Researcher: How does a nanobody grip a surface that mixes exposed hydrophobic side chains with both positive and negative charges? That is the problem at this site on a nonstructural protein from Microviridae sp.

The target: MRYKVFSIRDRATAVYGQPFYSATVGAAVRMFSDEINRKDENSNLYKHPEDFDLYMFGTFDDNTGEFECGPPAQVGVGKDLKV

The starting nanobody: EVKLVESGGGLVQPGGSLRLSCAASGSLSSFEDVGWYRQTPGKQRDLVADIDDDGAIYYGDSVKGRFTISRDNTKNTVYLQMNSLKPEDTAVYYCYGDRVSGQGYWGQGTQVTVSS

Here is the predicted structure of the unmutated complex.
């Protein structure tokens, strides 16, 4: 199976967070939107949504252990997903 | 081997419309995600629209209500109808798709220029 590889980038530090996997782009965006909007005083995503964006980098194959990555593509903007 | 080939780009005036097509050389029905991204020079590729194998659709915030993605599995083609075009929509538009058992594929891009 191949998974898509994502990371949430913090604009304030210019650093990408730990990579994570999702089966579809829509699922990753929904998770990101849910975290942005989940009330949690310990969550920077919740407190500072304007600083975070979601990126897709490529795929990972769990049979071969191989990544295939290309240029980062922005798939979600935290500022725009805050309700 | 799968190839994605975009067409339909060009020069259009503000407020105009264009329809982009992305022809897949293999079966489109086997793609998990397929969609459109765009890129201006010196910037990252940004998601414009995505449609998954369940038919769920996601649009980038800047194009909601103006652009419509659709897919025709019998023609192995993905479409992007772009209405109410603005100068800020000027970019190279890339088709992207991936399969559960394969890698992701990018097309070569088609230029869309919105200018008077």
């Amino acid at each position: 199976m191949r998974y898509k590889v994502f990371s949430i980038r913090d604009r304030a530090t210019a650093v990408y967070g730990q990579p994570f996997y999702s089966a579809t782009v829509g699922a990753a965006v929904r998770m990101f939107s849910d975290e942005i909007n989940r009330k949690d005083e310990n969550s920077n995503l919740y407190k500072h949504p304007e600083d975070f964006d979601l990126y897709m980098f490529g795929t990972f194959d769990d049979n071969t252990g191989e990544f295939e990555c290309g240029p980062p593509a922005q798939v979600g903007v935290g500022k725009d997903l805050k309700v | 081997e799968v190839k994605l080939v975009e067409s339909g780009g060009g020069l259009v005036q503000p407020g105009g419309s264009l329809r982009l097509s992305c022809a897949a050389s293999g079966s489109l029905s086997s793609f998990e995600d397929v969609g459109w991204y765009r890129q201006t020079p010196g910037k990252q590729r940004d998601l414009v629209a995505d449609i998954d194998d369940d038919g769920a659709i996601y649009y980038g915030d800047s194009v909601k209500g103006r652009f419509t993605i659709s897919r025709d599995n019998t023609k192995n083609t993905v479409y992007l109808q772009m209405n109410s075009l603005k100068p800020e929509d000027t970019a190279v538009y890339y088709c992207y798709g991936d399969r559960v058992s394969g890698q992701g594929y990018w097309g070569q891009g088609t230029q869309v220029t919105v200018s008077s």

Modeller: It has to cover the nonpolar groups while leaving charged ones a partner or access to water. All structures and effects here come from computation, not experiment. Numbering is sequential along each chain, and each step is compared with the best design so far, the reference.

Researcher: The first step mutates the binder's Val100 to Gln, in CDR3.

Modeller: That is a predicted loss. Val100 makes a backbone hydrogen bond with the target's Arg2, whereas Gln100 only grazes Arg2 and its neighbour Met1. Losing that bond may explain it, and the starting design remains the reference.

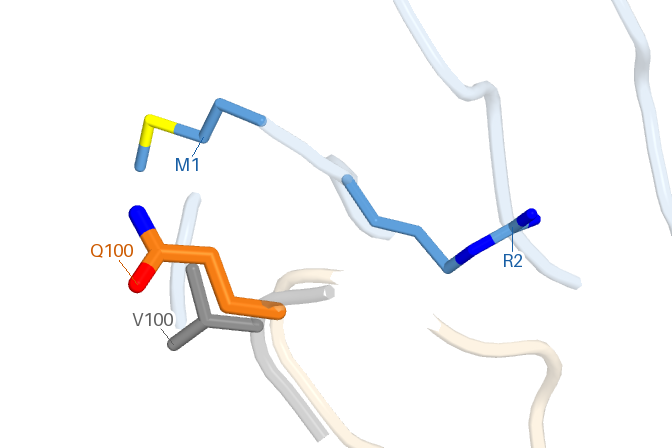
Val100 to Gln near target Met1 and Arg2, with the old side chain gray, the new one orange and target residues blue. Dashes in these pictures mark polar contacts in a single prediction; the text counts only contacts that most of the models share.

Researcher: What about Ala56 to Glu in CDR2, with Gln103 to Arg in CDR3?

Modeller: The calculation favors the pair, which becomes the reference. Ala56 has no steady contact, but Glu56 forms a salt bridge with the target's Arg30. Position 103 goes from packing on target Glu68 to brushing Arg2 and Thr59. The new bridge is a plausible cause, though neither mutation is tested alone.

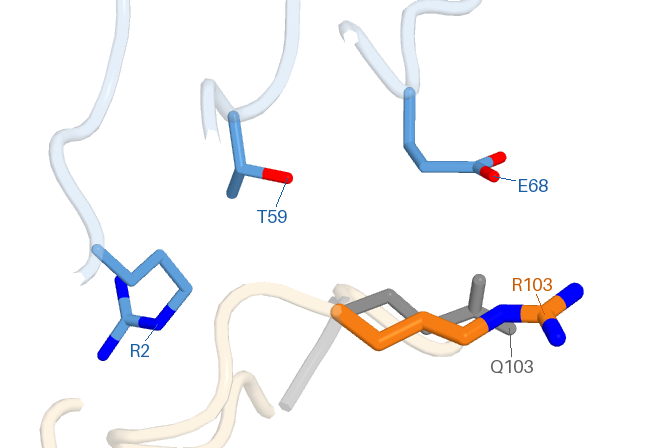
Gln103 to Arg, with target Arg2, Thr59 and Glu68.

Researcher: And Asp98 to Gly with Ser101 to Thr, both in CDR3?

Modeller: They are predicted to be severely damaging, leaving no reliable binding pose. Asp98 packs against the target's Lys4 and pairs with its charge, while Ser101 hardly reaches target Arg2. I suspect the missing carboxylate, but the effects cannot be separated.

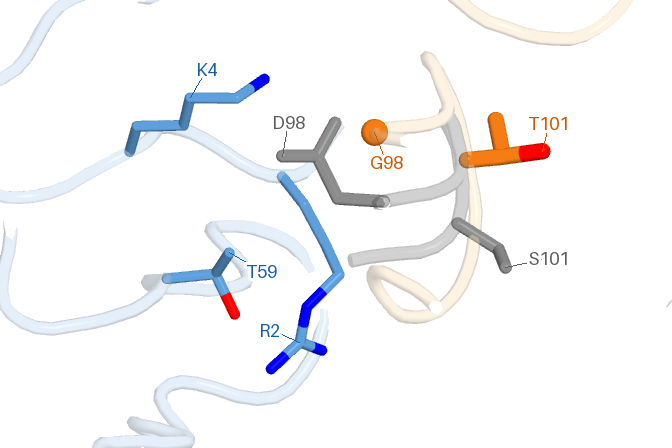
Asp98 to Gly and Ser101 to Thr, with target Arg2, Lys4 and Thr59.

Researcher: How does Tyr58 to Thr fare, in CDR2?

Modeller: It is predicted to be beneficial and is carried forward. Both residues pack on the target's Val29, and the binder's Asp52 now packs on target Thr24. The smaller side chain may let the loop settle against this helical region.

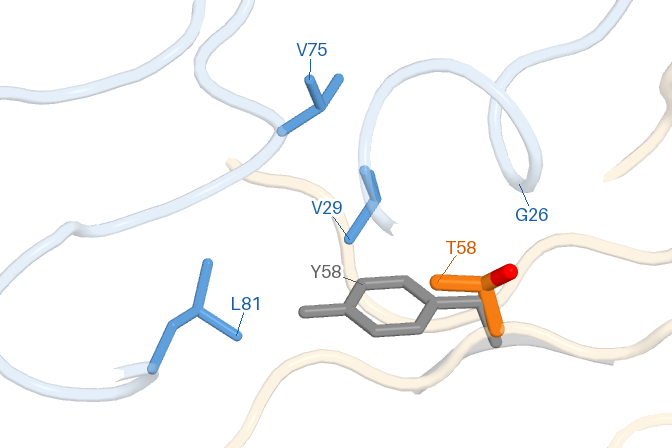
Tyr58 to Thr, with target Gly26, Val29, Val75 and Leu81.

Researcher: Next come Tyr96 to Phe and Arg103 to Tyr, in CDR3.

Modeller: Together they give a large predicted loss. Phe96 still packs on the target's Met56, but lacks the hydroxyl. In the current reference Arg103 forms a salt bridge with target Glu68, and Tyr103 keeps only the packing. Either change could be responsible.

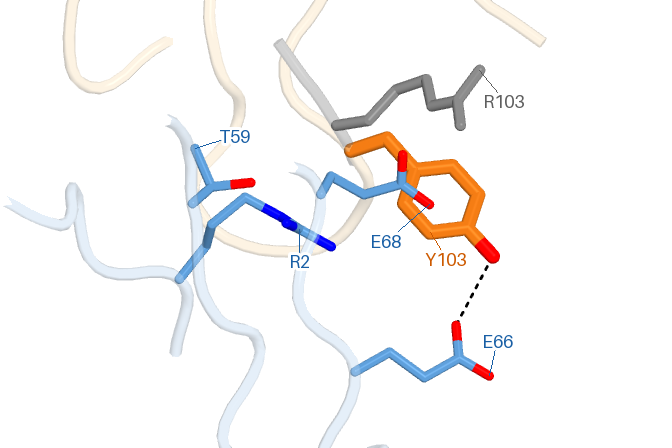
Arg103 to Tyr, with target Arg2, Thr59, Glu66 and Glu68.

Researcher: What of Asp33 to Tyr in CDR1, with Gly102 to Ser in CDR3?

Modeller: The calculation strongly disfavors them and finds no convincing complex. Asp33 forms a salt bridge with the target's Lys4, packs on Lys4, Thr24 and Val25, and hydrogen-bonds to the Val25 backbone. A bulky, uncharged ring seems a poor substitute, although Gly102's backbone bond to target Arg2 is also at stake.

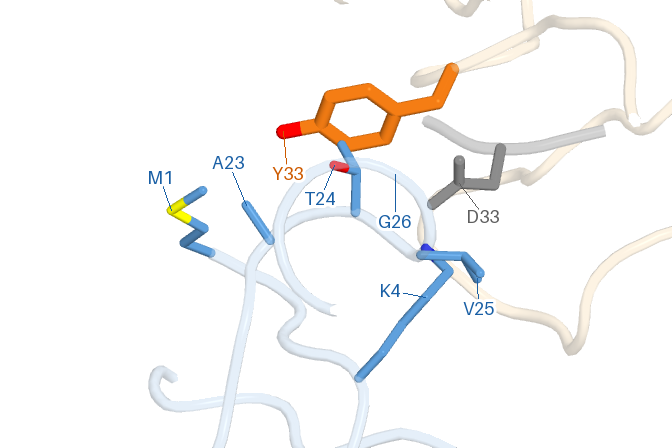
Asp33 to Tyr, with target Lys4, Thr24 and Val25.

Researcher: Suppose CDR3 takes Tyr96 to Glu and Arg99 to Ser.

Modeller: That is predicted to be deleterious. Glu96 trades packing on the target's Met56 for a salt bridge with Lys4, and Ser99 loses a faint contact with target Arg2. Meanwhile the binder's Glu32 loses its own bridge to Lys4, and its Tyr37 and Arg103 lose packing. The added acid may simply displace an existing partner.

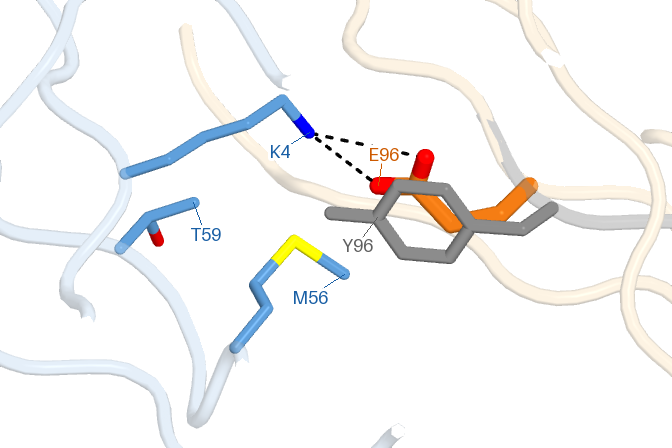
Tyr96 to Glu, with target Lys4, Met56 and Thr59.

Researcher: And Asp53 to Glu in CDR2, with Gly104 to Ala in CDR3?

Modeller: The prediction is neutral, so the reference stays. Neither acid at 53 contacts the target steadily, and Ala104 only skims target Thr59, as glycine does, plus Glu68. Both positions appear peripheral.

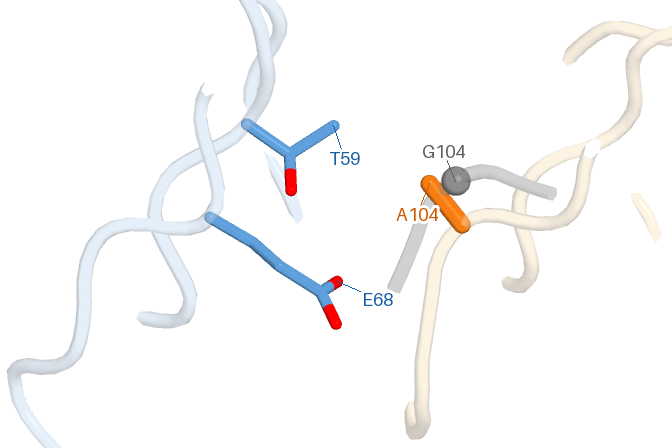
Gly104 to Ala, with target Thr59 and Glu68.

Researcher: What happens with Glu56 to Trp and Asp98 to Glu?

Modeller: The predicted loss is large, with no dependable pose. Tryptophan cannot replace the salt bridge to the target's Arg30. Glu98 keeps the charge that pairs with target Lys4, but its extra methylene could misplace it. The pair does not show which matters more.

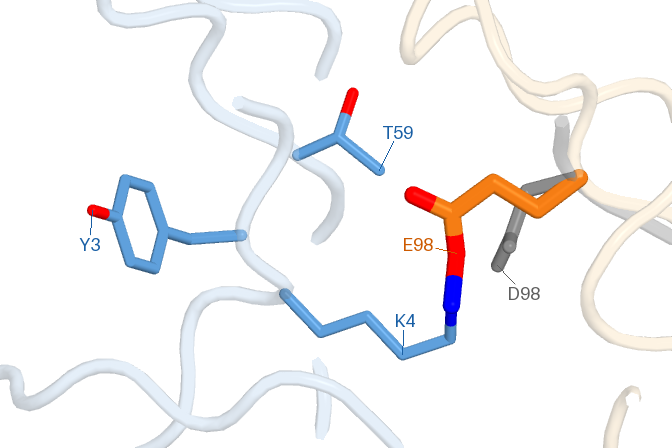
Asp98 to Glu, with target Tyr3, Lys4 and Thr59.

Researcher: How about Asp33 to Ser alone?

Modeller: It is predicted to be highly deleterious. Serine hydrogen-bonds to the target's Lys4, but the salt bridge, the packing and the bond to the Val25 backbone disappear. The binder's Glu32 also loses its bridge, and its Tyr37 and Gln44 lose packing. Asp33 therefore seems to position the wider interface.

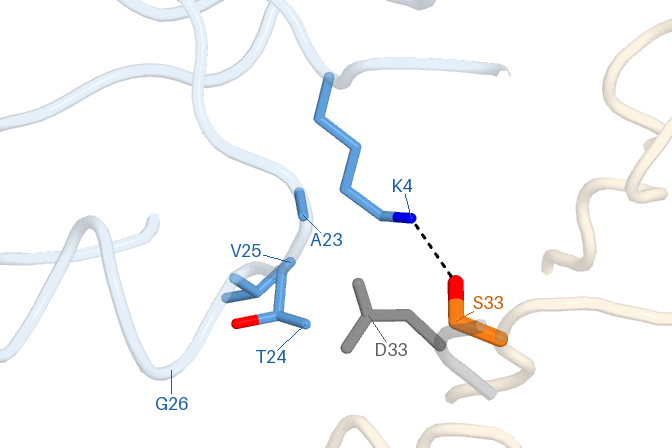
Asp33 to Ser, with target Lys4, Thr24 and Val25.

Researcher: And Arg99 to Asp, reversing a CDR3 charge?

Modeller: It is predicted to be tolerated, without a gain, and is not kept. A glancing contact with the target's Arg2 becomes a hydrogen bond from the binder's backbone, while binder Arg103 stops packing on target Glu68. These may offset each other.

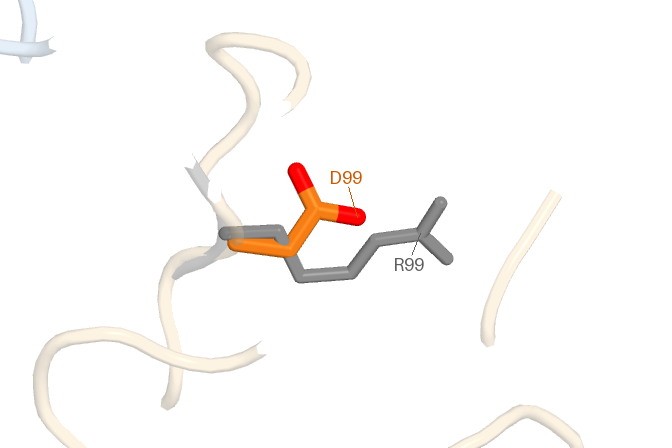
Arg99 to Asp, with no target residue close enough to be drawn.

Researcher: What does Val100 to Gln do on the present reference?

Modeller: Here it is predicted to be neutral and is not adopted. The backbone bond to the target's Arg2 survives this time, although binder Arg103 loses its bridge to target Glu68. The same mutation can evidently fare differently in another background.

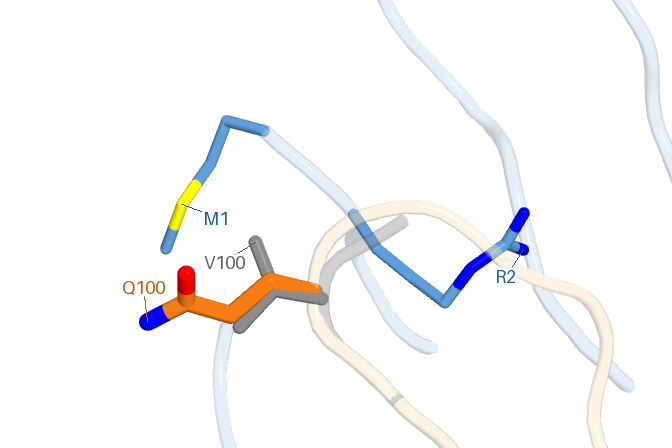
Val100 to Gln, with target Met1 and Arg2.

Researcher: Now Asp98 to Asn with Arg103 to Leu?

Modeller: Both together are heavily disfavored by the calculation, which cannot place the binder with confidence. They remove the charges that pair with the target's Lys4 and Glu68. Asparagine nearly matches aspartate in shape, so charge may matter at 98, but Leu103 clouds that inference.

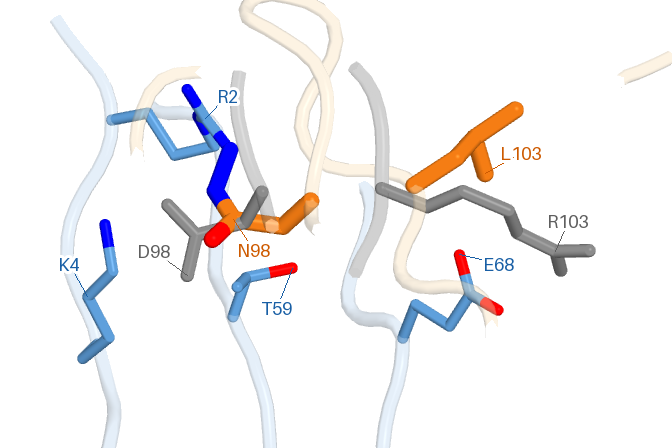
Asp98 to Asn and Arg103 to Leu, with target Arg2, Lys4, Thr59 and Glu68.

Researcher: And Gly102 to Phe by itself?

Modeller: It is predicted to be damaging. Glycine's backbone hydrogen-bonds to the target's Arg2, which phenylalanine merely brushes. In this version of the loop, the bond may depend on glycine's flexibility.

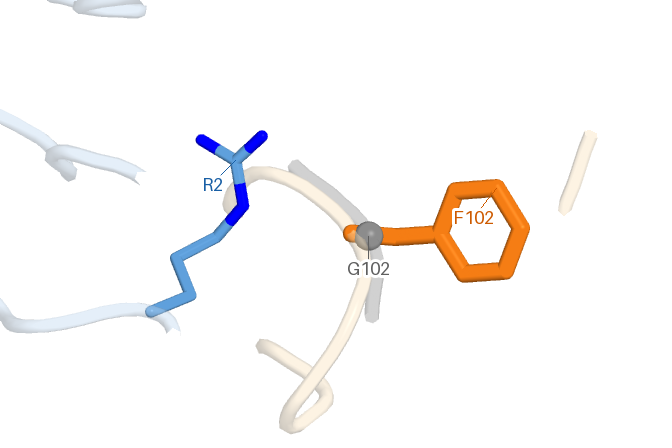
Gly102 to Phe, with target Arg2.

Researcher: What about Asp33 to Arg?

Modeller: That brings a large predicted loss and no credible pose. A long, positive side chain would face the target's Lys4 and could not accept a hydrogen bond from the Val25 backbone. Like tyrosine and serine, it lacks the compact carboxylate this spot seems to need.

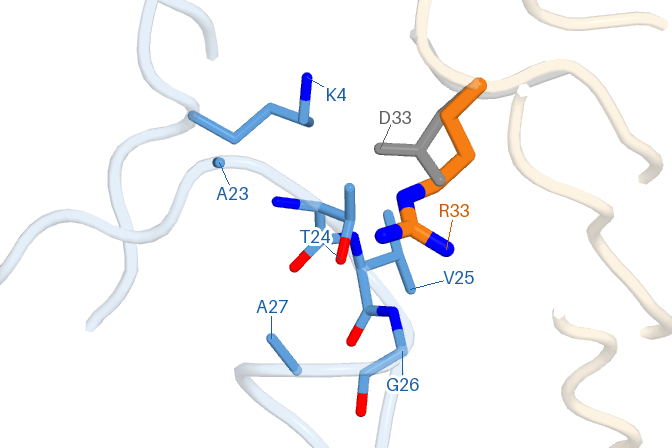
Asp33 to Arg, laid onto the earlier design's pose, with target Lys4, Thr24 and Val25.

Researcher: Take Arg99 to Asp together with Arg103 to Gly.

Modeller: This is predicted to be advantageous and becomes the reference. Position 99 only grazes the target's Arg2 before and after, and Gly103 gives up the packing and salt bridge with target Glu68, so the contacts do not explain it. Asp99 alone is neutral, which points to Gly103 or the combination. Removing positive charge near the target's Arg2 and Lys4 might help.

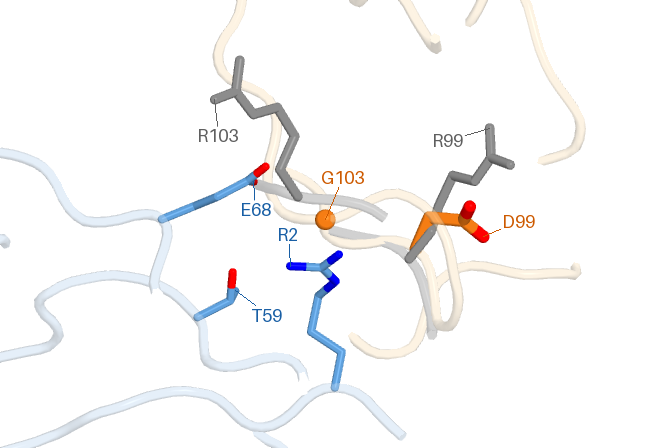
Arg103 to Gly and Arg99 to Asp, with target Arg2, Thr59 and Glu68.

Researcher: On that background, what do Val100 to Gln and Gly102 to Phe do?

Modeller: They are predicted to be neutral, and neither is kept. Val100 now scarcely meets the target's Arg2, while Gln100 packs on Met1 and Arg2 and hydrogen-bonds with Arg2. Gly102 already lacks its backbone bond, so phenylalanine may have less to disrupt. The extra contacts bring no clear advantage.

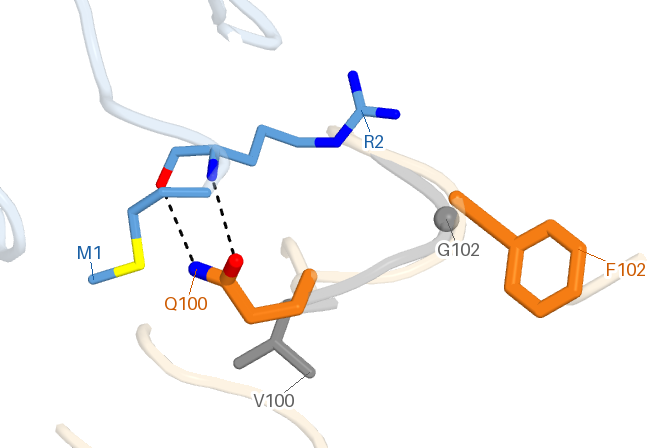
Val100 to Gln and Gly102 to Phe, with target Met1 and Arg2.

Researcher: And Tyr96 to Val?

Modeller: The calculation disfavors it sharply. Tyrosine packs on the target's Met56, whereas valine makes no steady contact, and binder Asp33 loses its packing on target Val25. Valine is probably too short to fill the space.

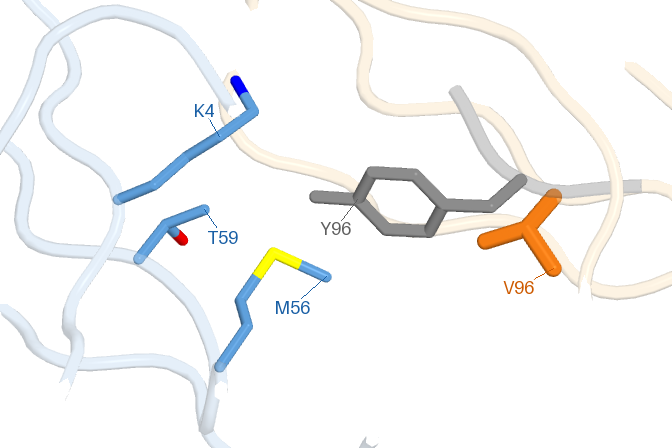
Tyr96 to Val, with target Lys4, Met56 and Thr59.

Researcher: Which design comes out best overall?

Modeller: The one carrying Ala56 to Glu, Tyr58 to Thr, Arg99 to Asp and Gln103 to Gly, the last by way of arginine. It is a large predicted gain over the start, with a confidently modelled interface.

Its sequence: EVKLVESGGGLVQPGGSLRLSCAASGSLSSFEDVGWYRQTPGKQRDLVADIDDDGEITYGDSVKGRFTISRDNTKNTVYLQMNSLKPEDTAVYYCYGDDVSGGGYWGQGTQVTVSS

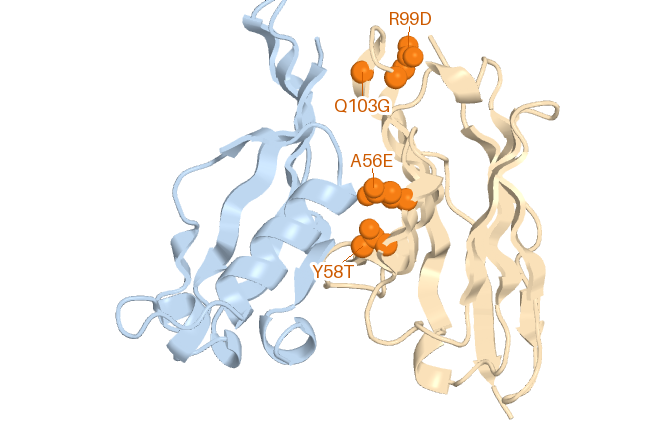
The whole final complex, with the target pale blue, the binder pale orange and side chains that differ from the start as orange spheres.

Researcher: So what does this target want from a binder?

Modeller: The predictions favor acids around the target's Lys4, supplied by binder Glu32, Asp33 and Asp98. The evidence is clearest for Asp33, since Asp98 changes only in paired mutations. They also favor tyrosine at binder position 96 against target Met56, glutamate at binder 56 facing target Arg30, and a compact threonine at binder 58 on target Val29. The binder's framework residues Tyr37, Gln44, Arg45 and Leu47 line the target's strands around Tyr55, Met56 and Ala73 to Val75, though no step tests them.

The predictions argue against replacing Asp33 or Asp98 and against shortening Tyr96, and even Phe96 appears only in a strongly disfavored pair. Binder positions 99 to 104 depend more on context, and the favored design has glycine at 103, with no salt bridge to the target's Glu68.